# Substitutions in a nanobody against an Oceanidesulfovibrio phosphoesterase

The starting design is a 118-residue nanobody modelled against a patch of helix, loop and strand on an Oceanidesulfovibrio phosphoesterase.

Target: MLLAVLSDTHLDHPDARFSAIYDRYLAPADILLHCGDIVSPSMLHHLMMHPDLKAVGGNMDYWGVREMLTDTVSFEAEGFVVGAVHGWGSGHGLAEKVAAAFGQEYDLVCFGHTHVYQHSEIDGIHVVNPGSVTQPRKGPPSIAYVYLEKDEPIRVEVIPLDSM

Starting design: QVQLVESGGGLVQAGGSLRLSCAASGSTFSIIMMGWYRQAPGKERELVAAIFLFDGAIYYADSVKGRFTISRDNAKNTVYLQMNSLKPEDTAVYYCAARLLYRSRKYWGQGTQVTVSS

Predicted structure:
Amino acid sequence: MLLAVLSDTHLDHPDARFSAIYDRYLAPADILLHCGDIVSPSMLHHLMMHPDLKAVGGNMDYWGVREMLTDTVSFEAEGFVVGAVHGWGSGHGLAEKVAAAFGQEYDLVCFGHTHVYQHSEIDGIHVVNPGSVTQPRKGPPSIAYVYLEKDEPIRVEVIPLDSM
Amino acid sequence: QVQLVESGGGLVQAGGSLRLSCAASGSTFSIIMMGWYRQAPGKERELVAAIFLFDGAIYYADSVKGRFTISRDNAKNTVYLQMNSLKPEDTAVYYCAARLLYRSRKYWGQGTQVTVSS
Repeated sequence: MLLAVLSDTHLDHPDARFSAIYDRYLAPADILLHCGDIVSPSMLHHLMMHPDLKAVGGNMDYWGVREMLTDTVSFEAEGFVVGAVHGWGSGHGLAEKVAAAFGQEYDLVCFGHTHVYQHSEIDGIHVVNPGSVTQPRKGPPSIAYVYLEKDEPIRVEVIPLDSM
Repeated sequence: QVQLVESGGGLVQAGGSLRLSCAASGSTFSIIMMGWYRQAPGKERELVAAIFLFDGAIYYADSVKGRFTISRDNAKNTVYLQMNSLKPEDTAVYYCAARLLYRSRKYWGQGTQVTVSS
């Protein structure tokens, strides 16, 4: 099972670049997970075309988008417990704060907010920030692929988008 | 919990028309999107048309633009797909889908067969 994780798209509409990213990397995934700051209704419409979109609200999401989203999501896939939240505050130590907020019953937790790709293992939890599709603060724009197979270790891969 | 019931499928000659209906029942206040997907034999299920109930926006796949029209009856929580100028390539099982507020997984109908003969 392939989980595609993206965050912090900060787009007023799905432009040609985003449509190409969606077709190449997001549409093929079994689950699409957006960690917030989408930010527009037309972007949410595009994401909702995916058969299994999971999304949380971010601090910059427009009111009409934010009303359609929760602060957190939680689900099971291939026997793994997965959570997501946008994130809060300055971003310092945010991966650790996110891990603590969800707890050790989670195998994978995804977040955004910082616009920085990160994969850490904290207290047995994979903590993943996919970076920003449009506004990275370090390195290239990115998404994350997470491979979930029952009874196998979780695998996480960064997908740089600088050629897009 | 939501149930979706499709109707209106059948056999039609190329150039003809069909109208599909999808009636939603159950906890329908929380439906924020309804759409039509189709699946031809040996192919993956593809989105054909969608209506986003929370703001009224409409999507069409390029292959059906100008030929298909999605509409809804708000009072009945029913969406329609008017399919005009049908082609043999439109032959598929057509599935109604709905997304609920704060739910990620879509609800699906049983499917209705559309067959377009040349």

Its binding loops CDR1 and CDR2, with nearby framework residues, cover target His45, Met48, Met49 and Met68. CDR3 reaches target His50, Leu53, Lys54 and Glu67 through Thr70. Numbering runs sequentially along each chain, not by an antibody scheme.

All structures and outcomes here are computed predictions, not laboratory measurements. Each step modifies the baseline, the best design so far.

## Step 1: isoleucine 32 to valine, phenylalanine 52 to leucine

Binder Ile32 touches target Met48 and Met68; binder Phe52 touches target His45 and Met48. Could you tell me whether these substitutions improve affinity?

Result: No, predicted affinity drops sharply. The nanobody cannot be placed reliably, so contacts offer no explanation.

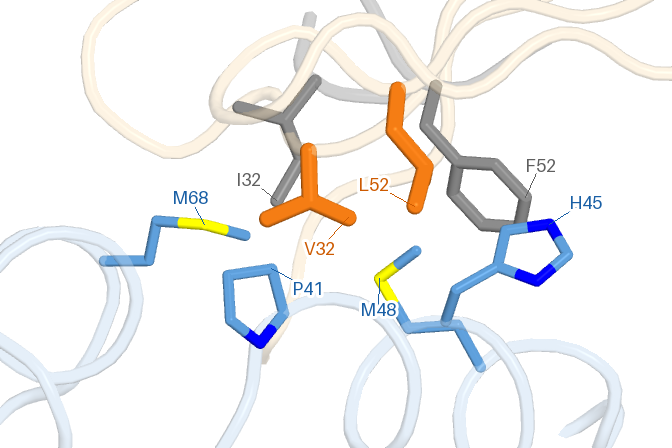
Phenylalanine 52 to leucine and isoleucine 32 to valine (old side chains gray, new orange), near target His45, Met48 and Met68 (blue). Throughout, dashed lines are the polar contacts of just the one model drawn; the description keeps to bonds found in a majority of the models.

## Step 2: phenylalanine 29 to serine, tyrosine 59 to valine

Binder Phe29 makes no lasting contact, while binder Tyr59 rests against target Met49. Would this pair disrupt binding?

Result: No, it enhances predicted binding and becomes the baseline. Ser29 stays free, Val59 grazes target His45, and binder Ile32 and Phe54 leave target Met48. These contacts do not explain the gain.

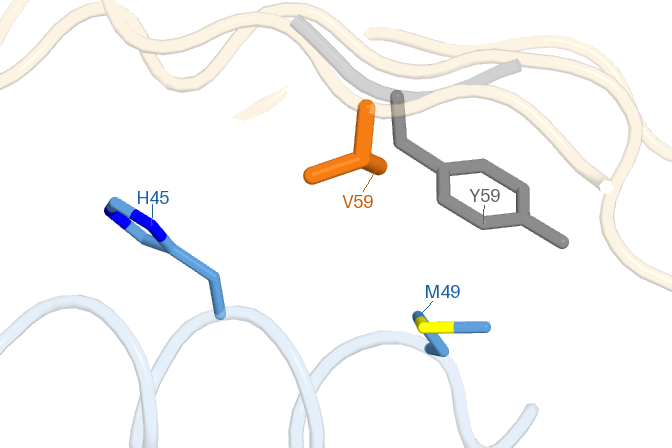
Tyrosine 59 to valine, near target His45 and Met49.

## Step 3: tyrosine 102 to serine, serine 104 to aspartate

In CDR3, Tyr102 hydrogen-bonds to the target's Glu67 backbone and covers its Met68 through Thr70; binder Ser104 touches target Lys54. Does the nanobody bind better with both replaced?

Result: No, it is predicted to bind far worse. Asp104 adds a backbone hydrogen bond with target Lys54, but Ser102 only skims the surface. Losing the broad ring may be costly.

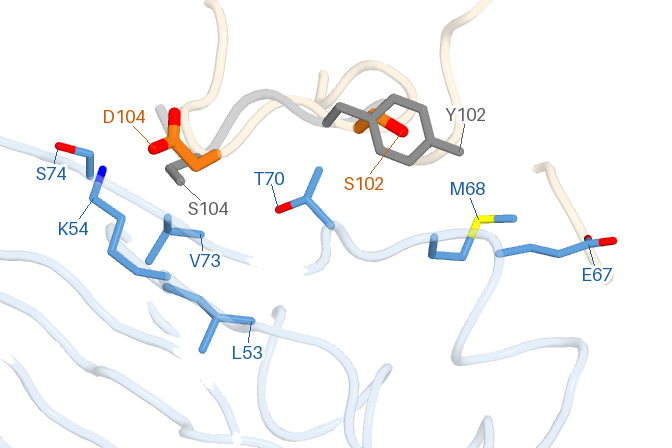
Tyrosine 102 to serine and serine 104 to aspartate, near target Lys54, Glu67 and Met68.

## Step 4: isoleucine 32 to valine, valine 59 to tyrosine, lysine 106 to phenylalanine

Binder Ile32 touches target Met68, binder Val59 grazes target His45, and binder Lys106 hydrogen-bonds to the target backbone at Met48 and His50. How do these substitutions affect recognition?

Result: Predicted recognition improves, and all three carry forward. Val32 keeps target Met68, and Tyr59 regains target Met49. Phe106 lies across target Met49 through Pro51, pairing backbones with the proline. A ring plausibly suits this largely nonpolar patch, though its contribution is not isolated.

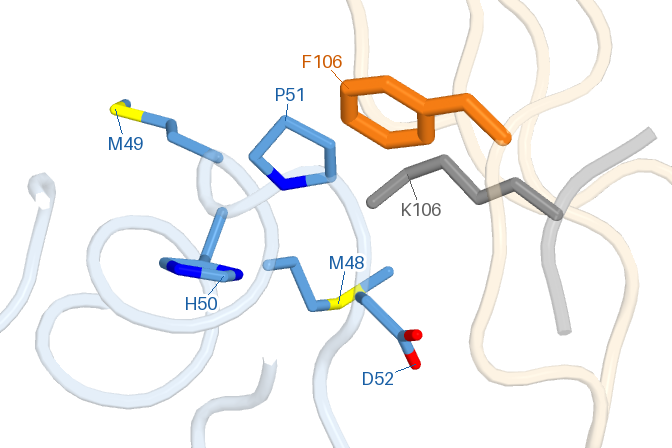
Lysine 106 to phenylalanine, near target Met49, His50 and Pro51.

## Step 5: arginine 103 to glutamate

Arg103, in CDR3, has no persistent target partner. Does reversing its charge improve complementarity?

Result: Yes, predicted binding improves, giving a new baseline. Glu103 also lacks a partner, so direct contacts cannot account for this.

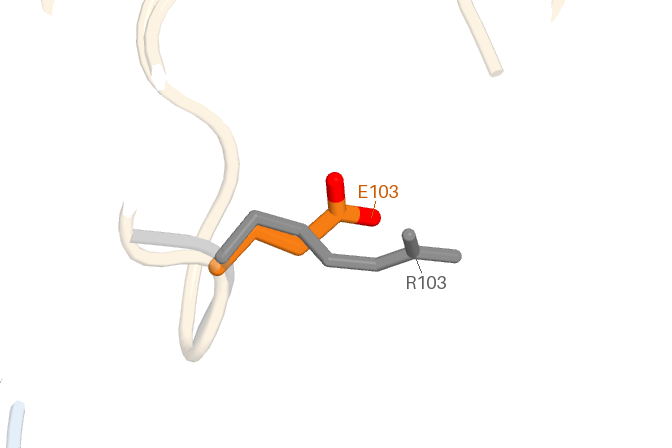
Arginine 103 to glutamate, with no target residue close enough to draw.

## Step 6: aspartate 55 to tyrosine, arginine 99 to histidine

Asp55 in CDR2 hydrogen-bonds to target His45. Arg99 in CDR3 leans on target Met48 and hydrogen-bonds to the target backbone there and at His50. What is the call on this pair: keep, cut, or indifferent?

Result: Cut; predicted binding worsens greatly. No dependable placement emerges, so lost hydrogen bonds are only a possible cause.

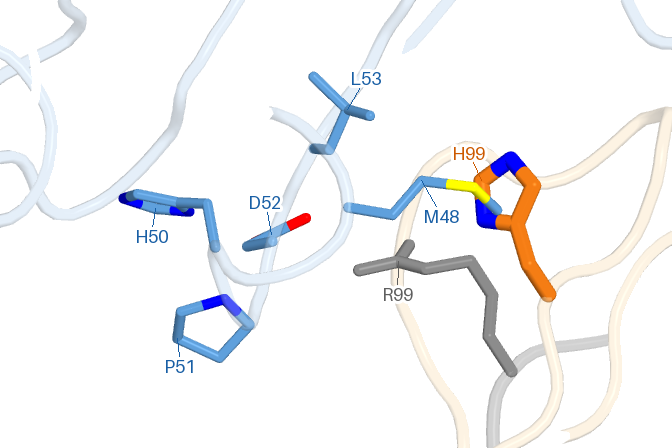
Arginine 99 to histidine, near target Met48 and His50.

## Step 7: serine 104 to methionine

Binder Ser104 now hydrogen-bonds to target Asp52 and Lys54 and pairs backbones with target Leu53. Could you say whether methionine improves affinity?

Result: No, predicted affinity drops steeply. Met104 keeps the backbone pairing but loses serine's other hydrogen bonds, and binder Arg105 loses its salt bridge to target Asp52. A greasy side chain probably suits these charged neighbours poorly.

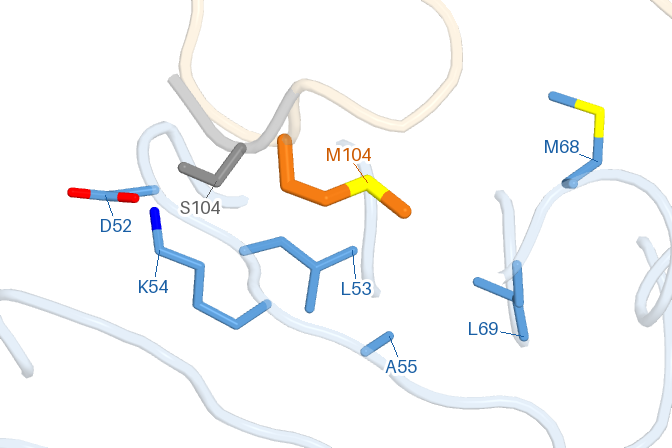
Serine 104 to methionine, near target Asp52, Leu53 and Lys54.

## Step 8: serine 104 to aspartate

Binder Ser104 links target Asp52 and Lys54. Would aspartate disrupt binding?

Result: Yes, predicted binding is weakened. Asp104 forms a salt bridge with target Lys54 but sits near target Asp52, where repulsion may outweigh that gain.

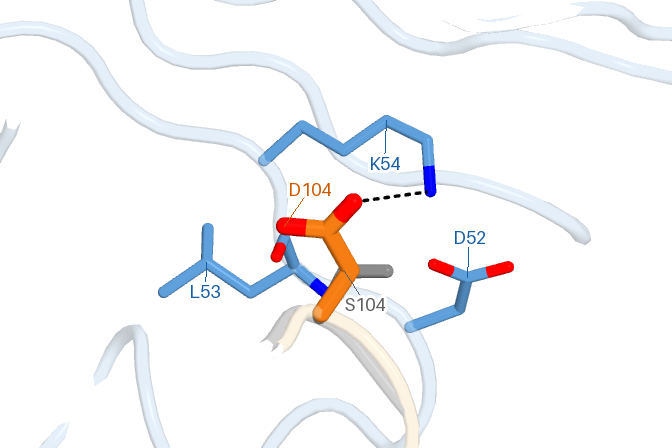
Serine 104 to aspartate, near target Asp52 and Lys54.

## Step 9: phenylalanine 52 to glutamine, phenylalanine 106 to methionine

Binder Phe52 covers target His45, Met48 and Met49; binder Phe106 covers target Met49 through Pro51. Is binding better with these replacements?

Result: No, the prediction is far worse, with no trustworthy arrangement. Removing both rings may strip away too much hydrophobic packing.

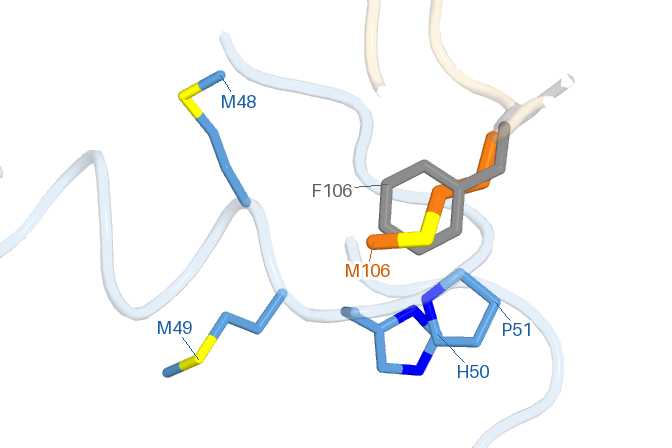
Phenylalanine 106 to methionine, near target Met49 and Pro51.

## Step 10: serine 29 to phenylalanine, arginine 99 to lysine, phenylalanine 106 to leucine

In the binder, Ser29 is free, Arg99 grips the target backbone, and Phe106 spans target Met49 through Pro51. What happens to recognition with this trio?

Result: Predicted recognition suffers badly. Phe29 stays free, Lys99 loses both hydrogen bonds, and Leu106 retains only target Pro51. Either loss could contribute.

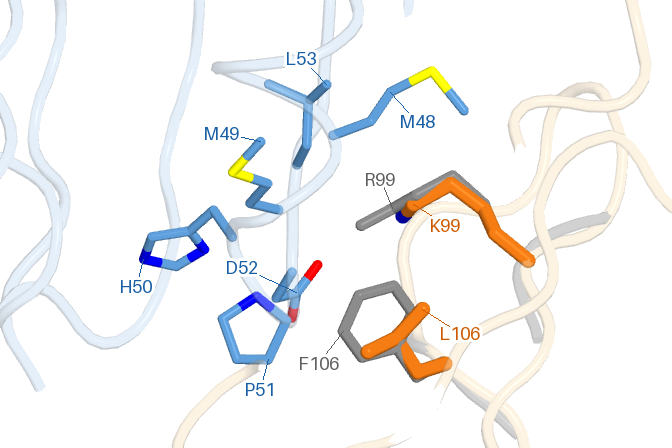
Arginine 99 to lysine and phenylalanine 106 to leucine, near target Met48 through Leu53.

## Step 11: valine 32 to methionine, arginine 105 to tyrosine

Binder Val32 touches target Met48 and Met68; binder Arg105 forms a salt bridge with target Asp52. Do these substitutions improve complementarity?

Result: No, modelled binding worsens greatly. Met32 keeps both partners, but Tyr105 merely brushes target Pro51, making the lost salt bridge a plausible cause.

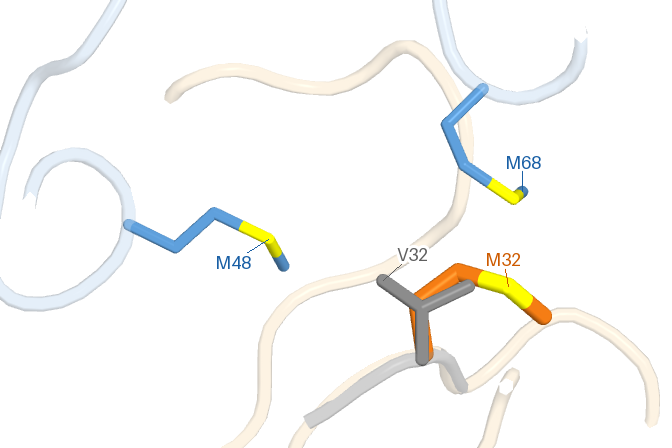
Valine 32 to methionine, near target Met48 and Met68.

## Step 12: phenylalanine 52 to tyrosine, tyrosine 102 to serine, serine 104 to glycine

These binder residues meet, respectively, the target's helix around Met48, its Glu67 through Thr70, and its Asp52 through Lys54. Is this trio a keep, a cut, or indifferent?

Result: Cut; predicted binding falls sharply. Tyr52 hydrogen-bonds to the target's His45 backbone but leaves its Met49, binder Ser102 disengages, and binder Gly104 keeps only backbone pairing. One new bond probably cannot repay those losses.

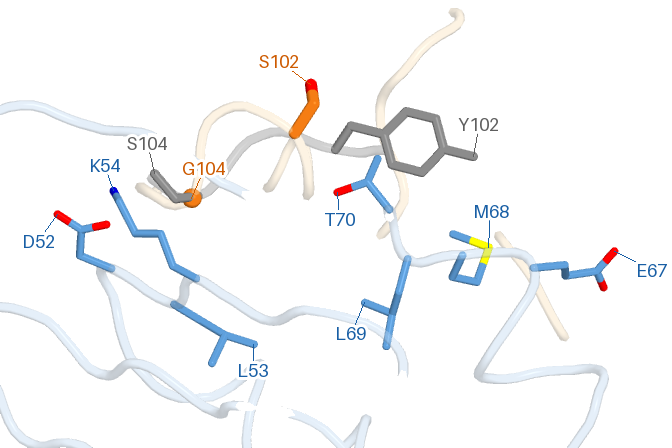
Serine 104 to glycine and tyrosine 102 to serine, near target Asp52, Lys54 and Met68.

## Step 13: tyrosine 59 to histidine, arginine 99 to asparagine

Binder Tyr59 touches target Met49; binder Arg99 holds target Met48 and His50. May I ask whether this pair improves affinity?

Result: No, computed affinity drops heavily. His59 keeps its contact, but Asn99 bonds only to target Met48, perhaps being too short to reach both backbone sites.

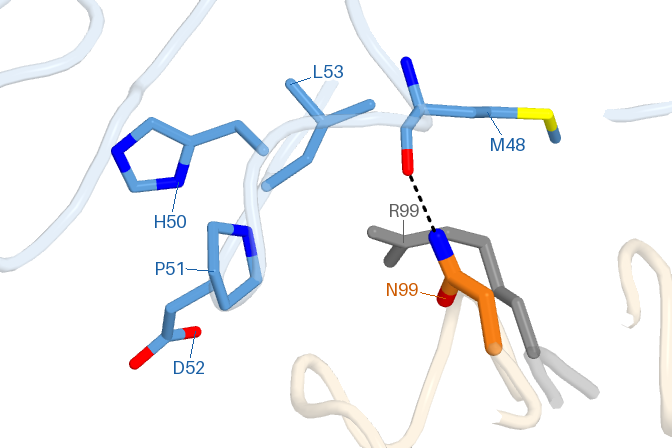
Arginine 99 to asparagine, near target Met48 and His50.

## Step 14: arginine 99 to phenylalanine, arginine 105 to tyrosine

These binder arginines engage the target backbone and target Asp52, respectively. Would aromatic replacements disrupt binding?

Result: Yes, predicted binding is severely disrupted. The placement is uncertain, but neither ring supplies arginine's charge or multiple hydrogen-bond donors, which may matter.

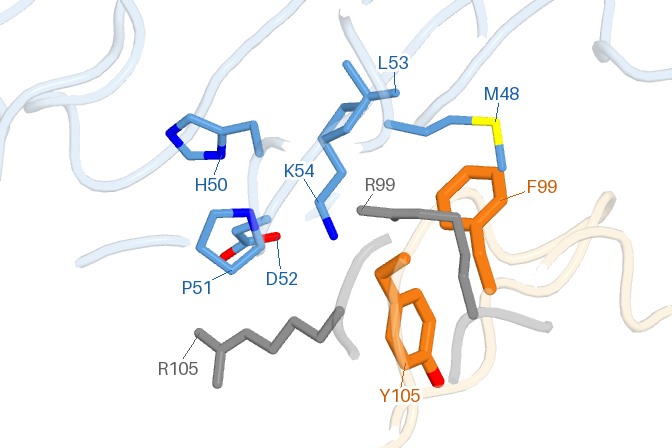
Arginine 99 to phenylalanine and arginine 105 to tyrosine, near target Met48, His50 and Asp52.

## Step 15: arginine 99 to lysine, leucine 100 to valine, phenylalanine 106 to methionine

Binder Arg99 and Phe106 together hold target Met48 through Pro51; binder Leu100 has no regular partner. Does this variant bind better?

Result: No, it is predicted to bind worse. Lys99 hydrogen-bonds only to target His50, binder Val100 stays free, and binder Met106 retains only target Pro51. Lysine and methionine seem to be partial stand-ins.

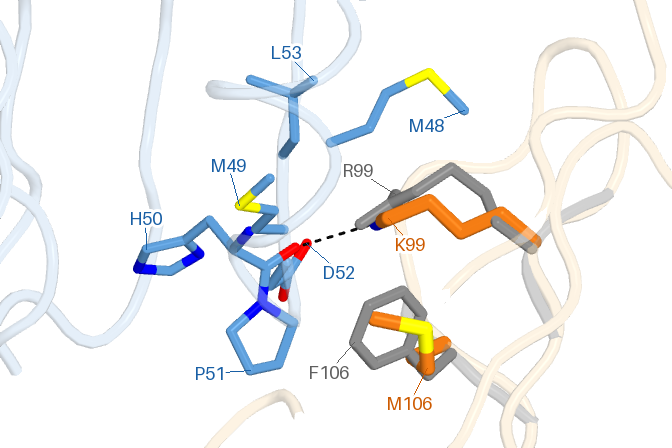
Arginine 99 to lysine and phenylalanine 106 to methionine, near target Met48 through Leu53.

## Step 16: serine 104 to arginine

Binder Ser104 hydrogen-bonds along target Asp52 through Lys54. Could you help me understand how arginine affects recognition?

Result: Predicted recognition suffers greatly. Arg104 reaches target Ile31, Phe75 and Glu76 and forms a salt bridge with target Asp52, against which binder Arg105 no longer rests. The added contacts do not explain the decline; the site may prefer something small.

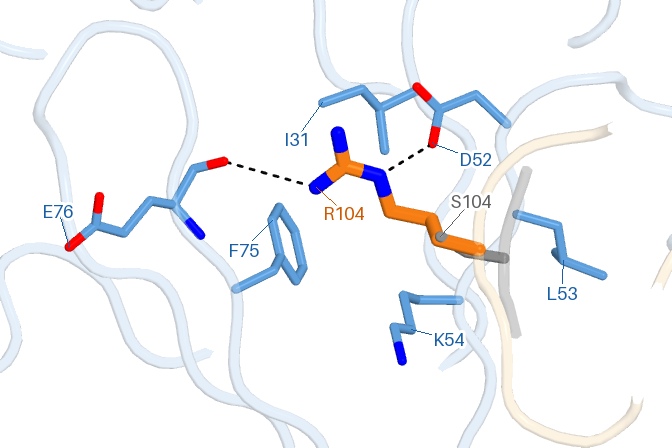
Serine 104 to arginine, near target Ile31, Asp52, Phe75 and Glu76.

## Step 17: tyrosine 102 to glycine, phenylalanine 106 to leucine

These binder rings cover target Met68 through Thr70 and Met49 through Pro51, respectively. Does replacing them improve complementarity?

Result: No, modelled binding worsens sharply. Gly102 loses its hold and Leu106 keeps only target Pro51, probably leaving too little surface buried.

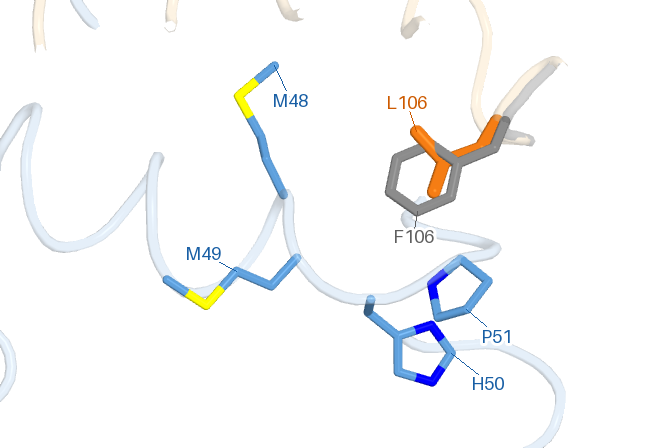
Phenylalanine 106 to leucine, near target Met49, His50 and Pro51.

## Step 18: arginine 99 to tryptophan, tyrosine 102 to asparagine, arginine 105 to asparagine

These binder residues hold, in order, target Met48 and His50, Glu67 through Thr70, and Asp52. What is the verdict on the trio: keep, cut, or indifferent?

Result: Cut; predicted binding is far worse, and the nanobody shifts. Trp99 meets target Met48 and Leu53 without hydrogen bonds, binder Asn102 grazes target Thr70, and binder Asn105 hydrogen-bonds to target Lys54. Several anchors apparently fail together.

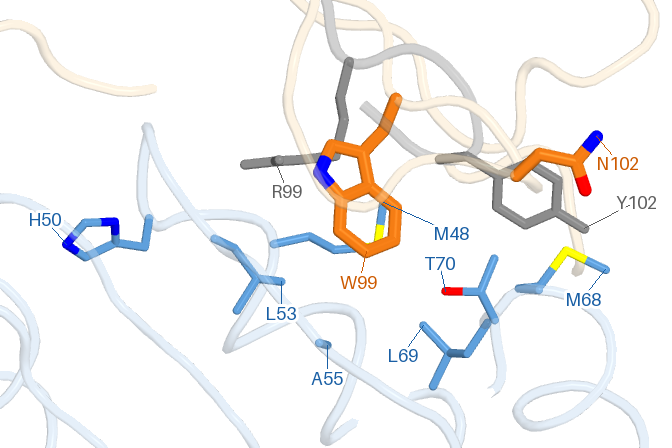
Arginine 99 to tryptophan and tyrosine 102 to asparagine, near target Met48, Leu53 and Thr70.

## Which design comes out best?

The baseline from step 5 is predicted to bind far better than the start, with a confidently modelled interface. It carries phenylalanine 29 to serine, isoleucine 32 to valine, arginine 103 to glutamate and lysine 106 to phenylalanine.

Final design: QVQLVESGGGLVQAGGSLRLSCAASGSTSSIVMMGWYRQAPGKERELVAAIFLFDGAIYYADSVKGRFTISRDNAKNTVYLQMNSLKPEDTAVYYCAARLLYESRFYWGQGTQVTVSS

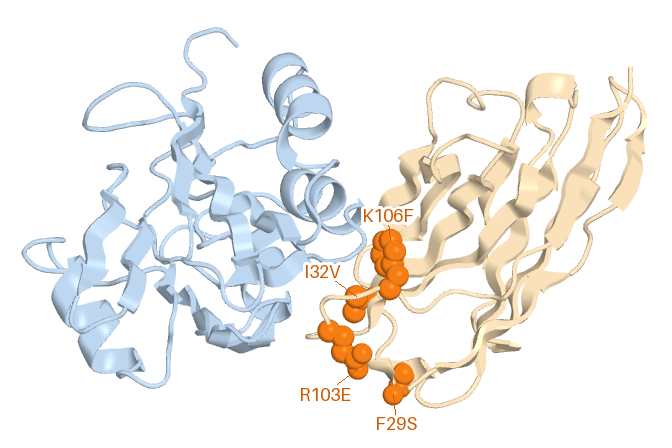
The final complex, with the target pale blue, the binder pale orange and side chains that differ from the start as orange spheres.

## What does this target want from a binder?

The predictions favor hydrophobic cover over target Met48, Met49 and Met68, notably from the rings of binder Phe52, Tyr102 and Phe106. They also favor binder Arg99 donating hydrogen bonds to the target backbone and binder Arg105 pairing with target Asp52. These positions change only in combinations, so their individual roles are inferred.

Single substitutions give clearer evidence. The predictions prefer glutamate to arginine at binder position 103, and small, neutral, polar serine at 104, between target Asp52 and Lys54. They argue against bulk or charge at 104, against trimming the aromatic rings, and against replacing either anchoring arginine.